Side-chain swaps in a minibinder for an IS402-like domain protein

The target was a bacterial insertion element IS402-like domain-containing protein.

Target sequence: MDRPAYPSDISREAFEDIRGMLESARRKTRPRKHDLYDVFCAVLYFLQTGSTWRNLPPGFPPWRTVHEYFTQWNMLYDGDRTLLESVLHKAGREPELVHLHKLLHRR

Starting binder: NNLRAAQFQVNLLESDMANAGDFADEDDEDAARHFKRLLRRAIRQVKRDIRQYEREGDEEMVAAFRELLARLEALLRQ

Structure prediction before any mutation:
């Protein structure tokens, strides 16, 4: 599965530090069709570049799939943060965390 | 579901709809179908929460969730 690498990508080694947190949000009904690493990298791309979901580059999982994971990861909490906020914090992804915070806390 | 989680969900859906652009071709129609499916799911969830808070007599939460429902329904009409 050879997609282009992007500057937004997390290394696979660093992803292992946060993989368990994302897997804890597992939906009940279906086996995963896509590598969670690639889904998360697509979320990082979205947050870093400000692209629309429809404009995710080819090679990432389908944008609808990525968008559904993104939504789910923001409906779960770890304390005062959504799960995705906690994941971004632990991964040291401060620019992406700042962008996500603005999306979640608009009034 | 607490109010804060529901507010985040509505905020995200509103942001996604604002960034969707015109729905002028087949890809845009597929995007619209995807967003409407998510909106209907969110609406059902909020309606369930309203019924639960009504059973609990929590008038403040009922009012808060009804405002969120109105926002979601407005998005669906776009």
């Amino acid at each position: 599965m050879d997609r282009p690498a992007y500057p937004s990508d997390i290394s696979r080694e660093a992803f292992e530090d946060i993989r368990g947190m994302l897997e804890s949000a597992r939906r009940k009904t279906r086996p995963r069709k896509h590598d969670l690493y690639d889904v998360f990298c697509a979320v990082l791309y979205f947050l870093q570049t400000g692209s629309t979901w429809r404009n995710l580059p080819p090679g990432f999982p389908p944008w609808r799939t990525v968008h559904e994971y993104f939504t789910q990861w923001n409906m779960l909490y770890d304390g005062d943060r959504t799960l995705l906020e906690s994941v971004l914090h632990k991964a040291g992804r401060e620019p992406e965390l700042v962008h996500l915070h603005k999306l979640l806390h608009r009034r | 579901n607490n109010l804060r989680a529901a507010q985040f969900q509505v905020n995200l859906l509103e942001s996604d709809m604002a960034n969707a652009g015109d729905f002028a071709d087949e890809d845009d129609e597929d995007a619209a179908r995807h967003f409407k499916r998510l909106l209907r799911r969110a609406i059902r969830q909020v309606k369930r929460d309203i019924r639960q808070y009504e059973r609990e007599g929590d008038e403040e939460m009922v009012a808060a969730f009804r405002e969120l429902l109105a926002r979601l329904e407005a998005l669906l009409r776009q």

Every structure here came from a model, and every effect on binding was predicted from those structures rather than measured.

1. The first variant combined Ala5Pro and Asp28Gly in the binder and ranked higher than the start, becoming the parent for the next swaps. Position 5, in the first helix, rested against the target's Tyr77 as either residue. In the second helix, Gly28 gave up a salt bridge to the target's Arg54, while the backbone of binder Asp22 gained a hydrogen bond to that arginine. The new bond may have offset the loss, but neither swap could be credited alone.

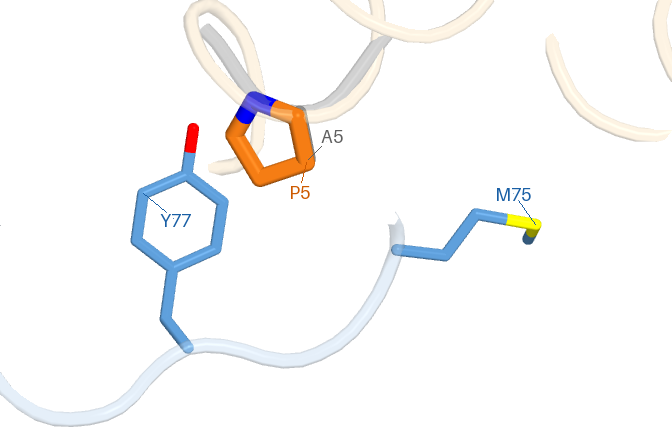
Ala5Pro beside target Met75 and Tyr77, with the old side chain in gray, the new one in orange and target residues in blue. These views use one predicted model apiece and draw its polar contacts as dashes; a bond that most other predictions lack is treated as absent in the text.

2. With Leu12Phe and Ala31Thr, the design ranked far lower than the parent. Leu12 had nestled among the target's Phe70, Asn74 and Leu104, and Ala31 had lain against its Trp63. The model could not place this variant with confidence. Both swaps added bulk at existing contacts, so crowding at either site was a plausible cause.

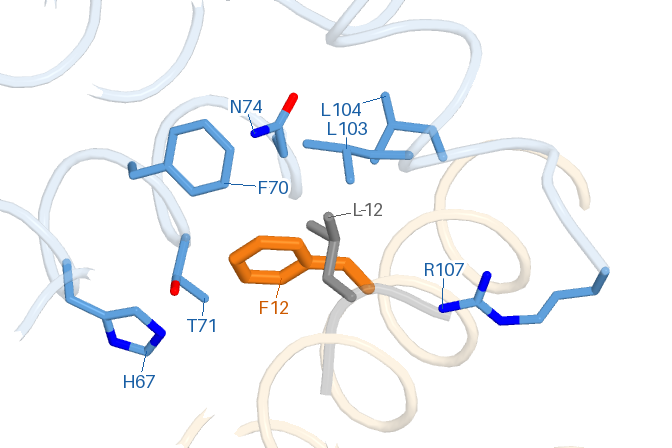
Leu12Phe among target residues including Phe70, Asn74 and Leu104.

3. Gln9Leu, together with the reversal Gly28Asp, was predicted to bind far better, and both were kept. Gln9 had touched the target's Met75, whereas Leu9 reached Asn74 as well and offered the methionine a nonpolar partner. Asp28 restored the salt bridge to target Arg54. The whole binder also shifted, pairing its Arg4 with target Glu85 while losing hydrogen bonds to target Trp53 and Leu104. The gain could have come from either swap or from the new seating.

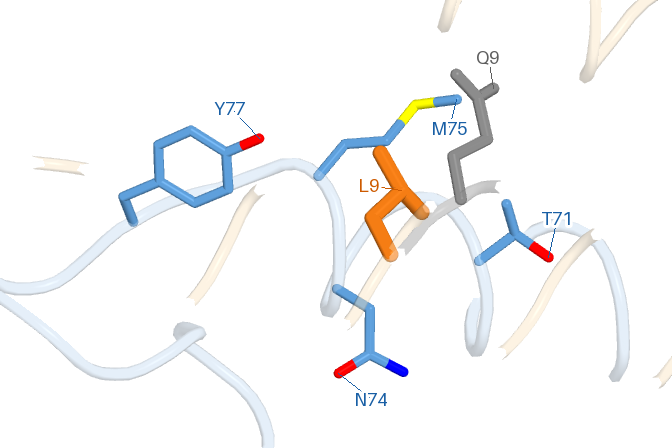
Gln9Leu with target Thr71, Asn74, Met75 and Tyr77.

4. Asp22Glu, in the loop between the first two helices, made the design less likely to bind, by the model. Asp22 had hydrogen-bonded to the backbone of the target's Trp53 and held its Arg54 through both a backbone hydrogen bond and a salt bridge. Glu22 merely leaned on target Thr52. Since the charge was unchanged, the extra methylene group probably spoiled the spacing of these interactions.

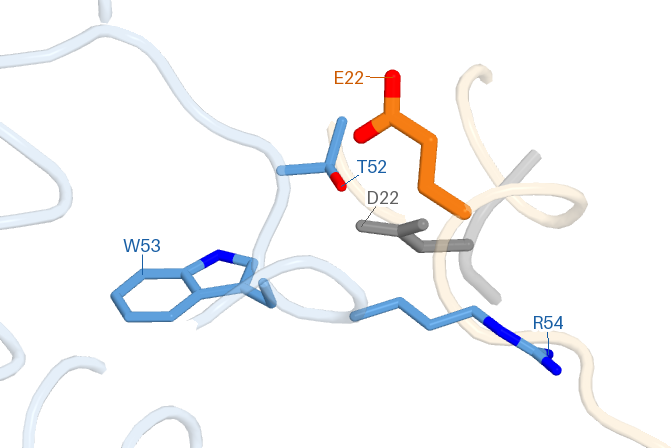
Asp22Glu next to target Thr52, Trp53 and Arg54.

5. The variant carrying Pro5Ala and Asn11Glu ranked higher and became the parent. Ala5 kept the proline's contacts with target Tyr77, Arg81 and Thr82, though not Asp80, and Glu11 lay against target Leu104 as the asparagine had. Binder Arg4 gained a hydrogen bond to target His101, while binder Gln45 lost those to target Met75 and Tyr77. These trades gave no clear explanation, although alanine and glutamate generally suit a helix better than the residues they replaced.

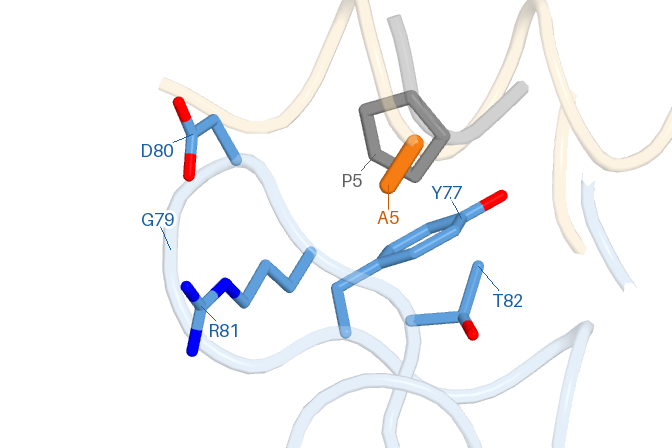
Pro5Ala near target Tyr77, Asp80, Arg81 and Thr82.

6. Arg4Pro and Leu9Tyr together were predicted to bind far worse. Arg4 had formed a salt bridge with the target's Glu85 and hydrogen bonds with its His101 and the backbone of its Asp80, while Leu9 had covered target Asn74 and Met75. No reliable arrangement emerged for the variant. Proline could supply none of arginine's polar interactions, and tyrosine may have been too large for position 9.

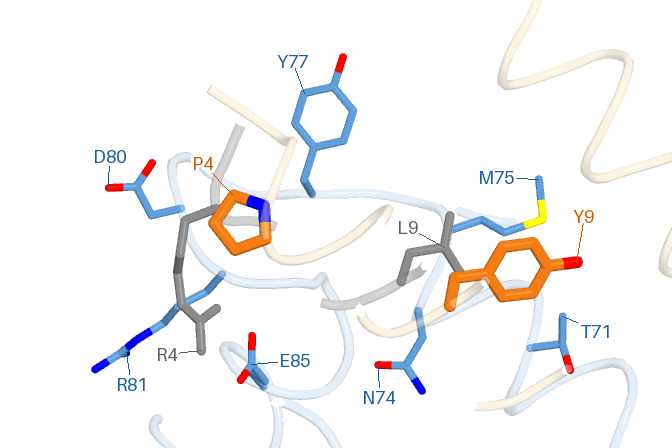
Arg4Pro and Leu9Tyr with target residues including Asn74, Met75, Asp80 and Glu85.

7. Pairing Asp16Ala with Arg37Val sent the design far lower in the ranking. Asp16 had hydrogen-bonded to the target's His67, which Ala16 only grazed. Arg37 had formed a salt bridge with the neighboring Glu68, whereas Val37 found no consistent partner. Binder Phe23 also lost contact with target Trp53. This stretch of target helix appeared to favor polar partners, though the cost of each swap could not be separated.

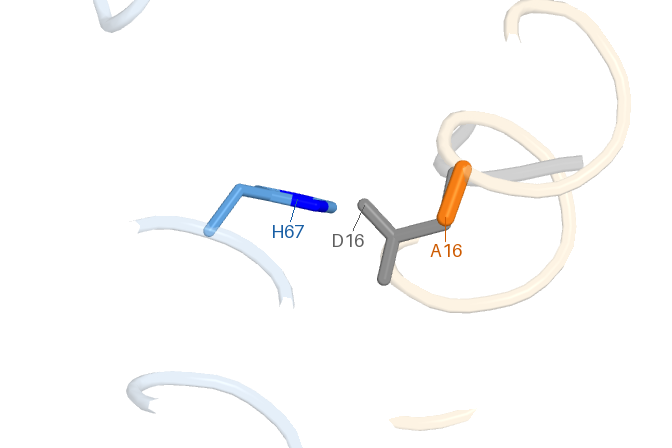
Asp16Ala beside target His67, with the old binder laid onto the new pose.

8. By the model, a variant with Leu9Arg and Phe23Tyr was far less likely to bind. In the parent, Phe23 reached from the loop into an aromatic cluster of the target's Trp53, Trp63 and His67. The variant's placement was too uncertain to show new contacts. A charged arginine beside target Met75, a hydroxyl among those rings, or both could have been responsible.

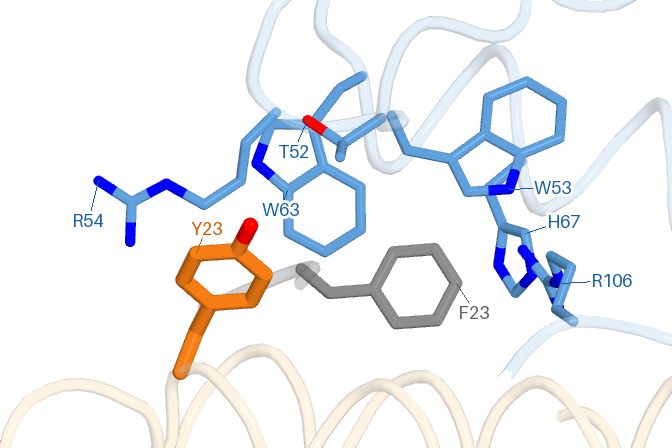
Phe23Tyr near target Trp53, Trp63 and His67, with the variant laid onto the parent's pose.

9. Leu9Ala on its own ranked about level with the parent, so leucine stayed. Alanine still touched the target's Met75 but no longer reached Asn74. Among other adjustments, binder Leu13 met target Thr71 and binder Ala42 met Met75. Leucine's full bulk thus seemed dispensable, perhaps because nearby residues took up the slack.

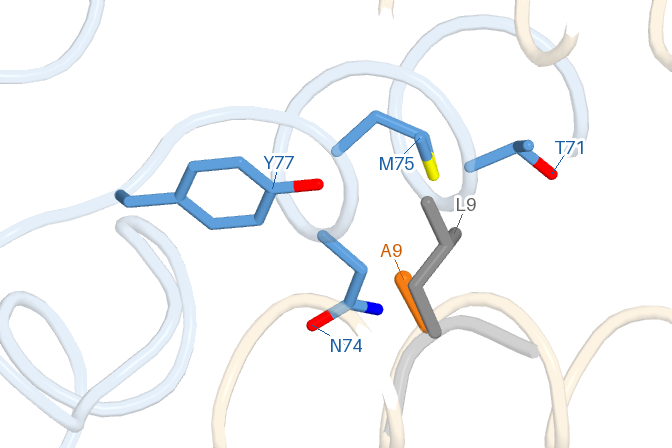
Leu9Ala facing target Thr71, Asn74, Met75 and Tyr77.

10. Leu9Gln combined with Phe23Tyr ranked lower. Gln9 kept the contacts with target Asn74 and Met75 and added a hydrogen bond to Tyr77. Tyr23 lay against the target's Trp63 and Arg54, bonding to the latter through its backbone, but had left Trp53 and His67, which may explain the decline. This variant differed from variant 8 only at position 9, so its milder setback suggested that arginine suited that site less than glutamine did.

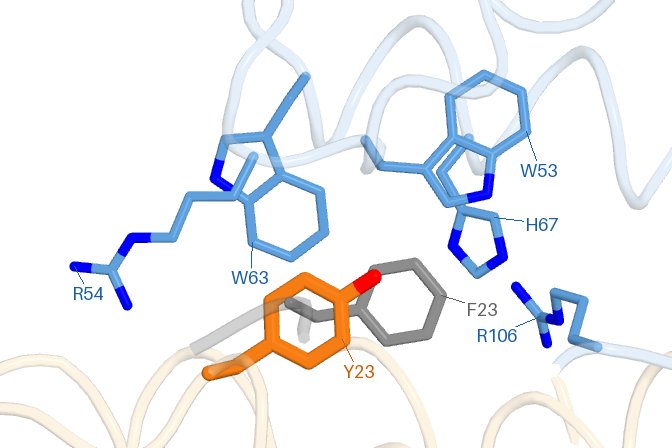
Phe23Tyr with target Trp53, Arg54, Trp63, His67 and Arg106.

11. Glu11Phe and His34Lys gave a design predicted to bind far worse, and one the model could not dock convincingly. Glu11 had rested on the target's Leu104. His34, in the second helix, had fitted among target Trp63, Arg64, His67 and Glu68, hydrogen-bonding to His67. A flexible, positive lysine near Arg64 may have been a poor substitute for that compact ring, though the bulky Phe11 could also have contributed.

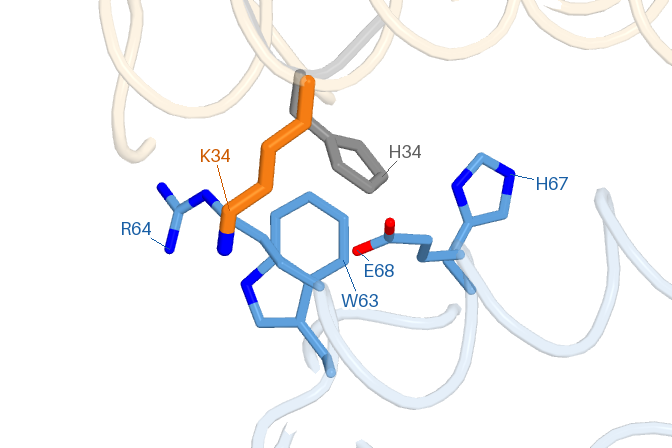
His34Lys among target Trp63, Arg64, His67 and Glu68, with the variant laid onto the parent's pose.

12. The single loop swap Asp25Phe made the design more likely to bind, by the model, and was carried forward. Asp25 had formed a salt bridge with the target's Arg54, while Phe25 settled against its Trp63. Binder Asp22 gained backbone-to-backbone hydrogen bonds with target Trp53 and Arg54, and binder Ala24 also met Arg54. Covering the tryptophan with an aromatic ring and reseating the loop apparently outweighed the lost salt bridge and some lost contacts along the first helix.

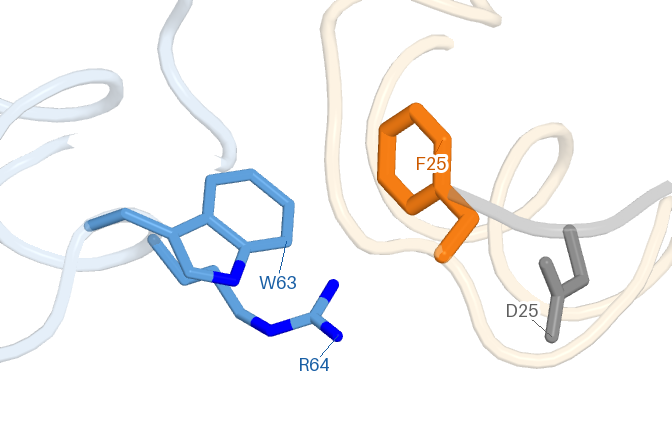
Asp25Phe beside target Trp63 and Arg64, with the old binder laid onto the new pose.

13. Ser15Asn left the ranking essentially unchanged from the new parent and was not kept. Ser15, in the first helix, had hydrogen-bonded to the target's Arg106 and the backbone of its Leu103. Asn15 only brushed Leu103 and Leu104, and binder Asp16 lost its salt bridge to Arg106. These polar links seemed to add little, possibly because water could satisfy the same groups.

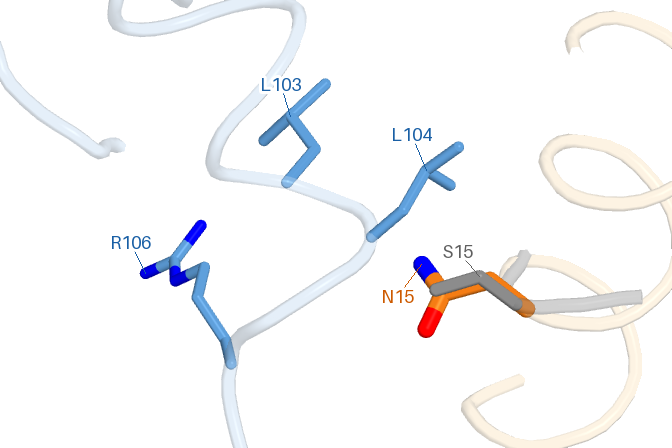
Ser15Asn near target Leu103, Leu104 and Arg106.

14. At the same site, Ser15Ile was predicted to bind about as well as the parent, which stayed in place. Isoleucine exchanged the serine's hydrogen bonds for contact with the target's Leu104 and Arg107, and the bridge from binder Asp16 to target Arg106 again disappeared. With polar and nonpolar residues faring alike, position 15 looked tolerant.

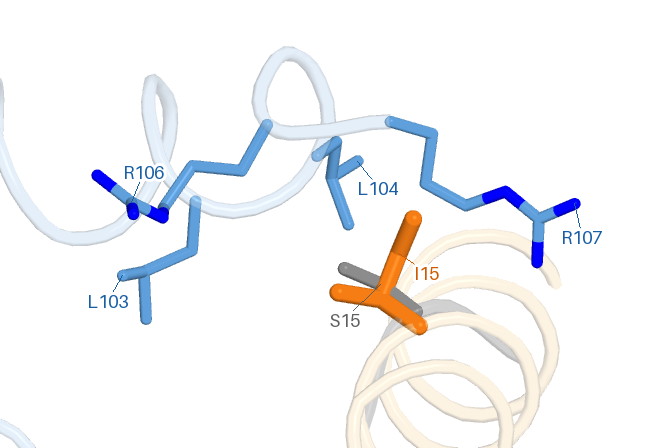
Ser15Ile with target Leu103, Leu104, Arg106 and Arg107.

15. Arg41Lys and Gln45Phe, both in the second helix, ranked about the same as the parent and were not adopted. Lys41 preserved the arginine's charge and its contact with the target's Met75. Gln45 had touched target Tyr77, whereas Phe45 lay against Met75 and Leu76. Adding nonpolar surface here brought no evident benefit, at least in this pairing.

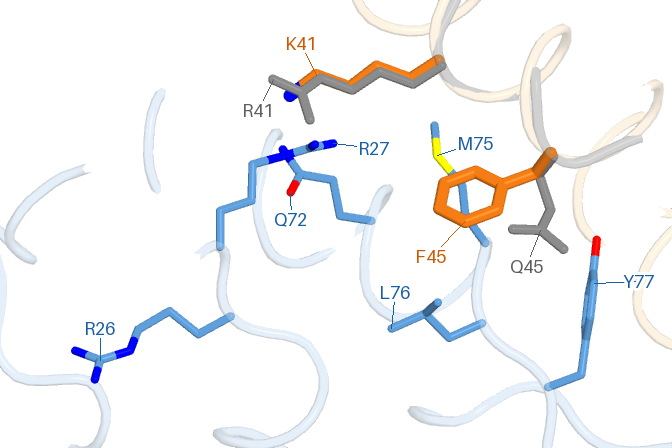
Arg41Lys and Gln45Phe near target residues including Met75, Leu76 and Tyr77.

16. The variant with Asn1His and Ala24Val ranked far lower. Position 1 hardly reached the target's Gly79 and Asp80 as either residue. Ala24, however, had sat against target Arg54 and Trp63, and Val24 held no stable contact. Binder Ser15 also lost its hydrogen bonds to the target. A branched valine disturbing the loop seemed the likelier cause, although it was never tested alone.

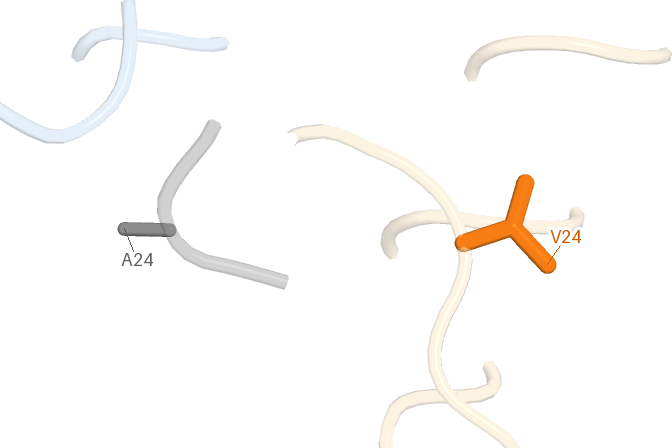
Ala24Val, with the old binder laid onto the new pose and no target residue close enough to draw.

17. Arg4Lys plus His34Asn left the design far less likely to bind, by the model. Lys4 touched the target's Asp80 but lacked arginine's hydrogen bond to that backbone and its salt bridge to Glu85. Asn34 lost the histidine's hold on target His67 and Glu68 and only skimmed Arg64. New contacts elsewhere with target Trp63 and Arg64 did not make up the difference. Reach and shape, beyond charge or polarity, probably mattered at one or both sites.

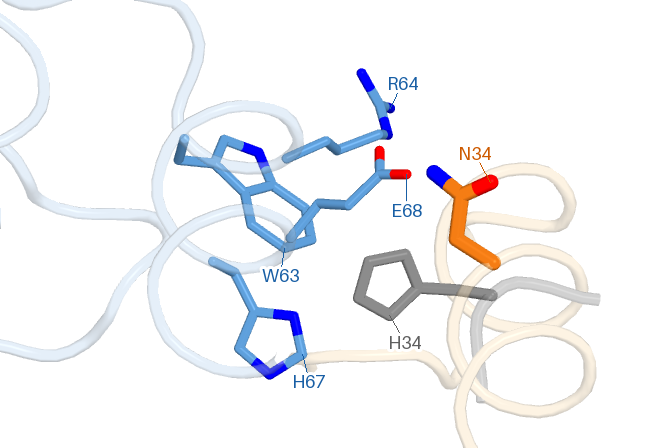
His34Asn facing target Trp63, Arg64, His67 and Glu68.

18. With Ala24Gly and Arg41Asn, predicted binding was about unchanged, and the parent was retained. Gly24 had little contact with the target's Arg54 and Trp63, but the loop adjusted, with binder Phe23 taking over from Asp22 in pairing with the Arg54 backbone. Asn41 still touched target Met75, suggesting that position 41 did not need a positive charge.

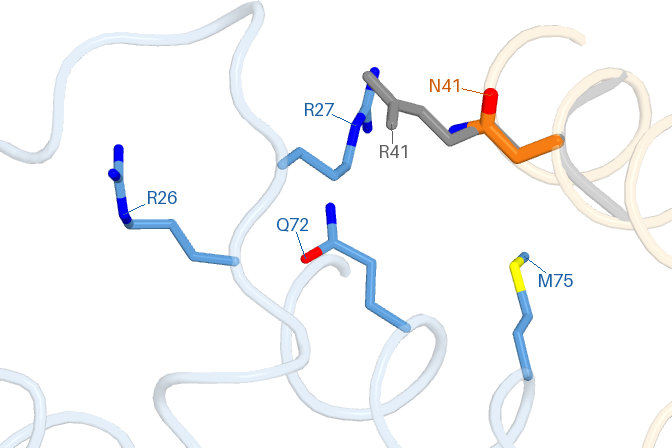
Arg41Asn with target Arg26, Arg27, Gln72 and Met75.

19. Leu9Val and Ala24Pro ranked on a par with the parent and did not replace it. Val9 maintained the contacts with target Asn74 and Met75, while Pro24 kept those with Arg54 and Trp63 and added Trp53. Because proline and glycine were both tolerated at position 24, any trouble with valine there more likely lay in its branched shape than in size alone.

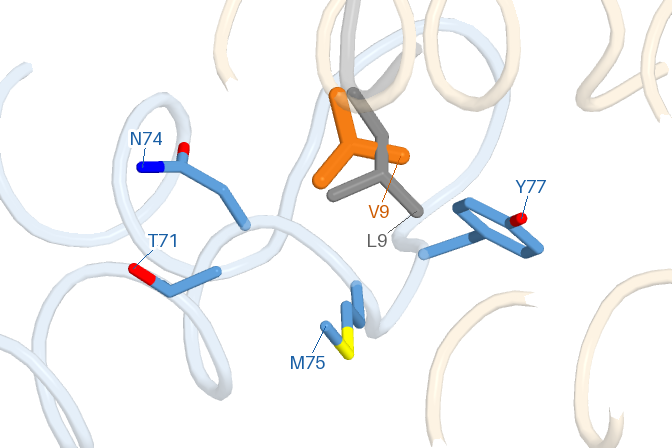
Leu9Val beside target Thr71, Asn74, Met75 and Tyr77.

The best design overall was variant 12, which differed from the start by Gln9Leu, Asn11Glu and Asp25Phe. It ranked far higher than the start, and its interface was modelled with confidence.

Final binder: NNLRAAQFLVELLESDMANAGDFAFEDDEDAARHFKRLLRRAIRQVKRDIRQYEREGDEEMVAAFRELLARLEALLRQ

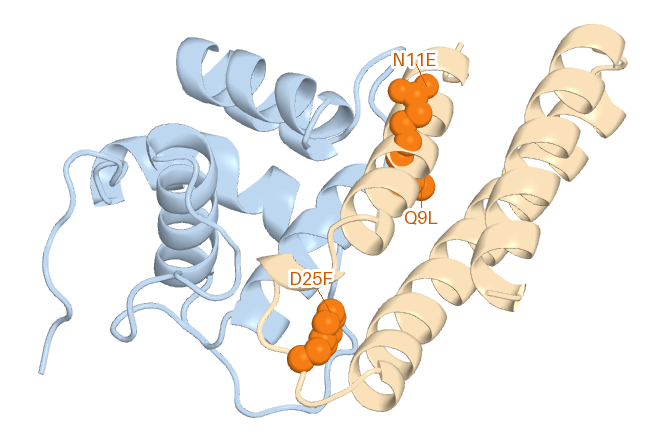
The whole final complex, with the target in pale blue, the binder in pale orange and the side chains that differ from the start as orange spheres.

The clearest preferences in the predictions lay in the binder's loop, where single swaps favored aspartate over glutamate at 22, beside target Trp53 and Arg54, and phenylalanine over aspartate at 25, against target Trp63. Paired swaps also pointed to phenylalanine at 23, among the target's aromatic rings, and to alanine, glycine or proline at 24.

On the helices, the predictions favored keeping binder Arg4 for target Asp80 and Glu85, binder Asp16 and His34 for target His67, and binder Arg37 for target Glu68, though all of this evidence came from paired swaps. Binder Phe8, which was never varied, and Leu12 supplied nonpolar contact with the target's leucines and Phe70. Position 9 did best with a small or medium nonpolar side chain against target Met75, while positions 15, 41 and 45 accepted varied chemistry.

The changes to avoid, by these predictions, were lengthening the binder's Asp22 and replacing its polar anchors at 4, 16, 34 and 37, even with similar residues. Arginine or tyrosine at 9, phenylalanine at 11 or 12, tyrosine at 23, valine at 24 and threonine at 31 also warranted caution, since each appeared only in pairs that ranked lower.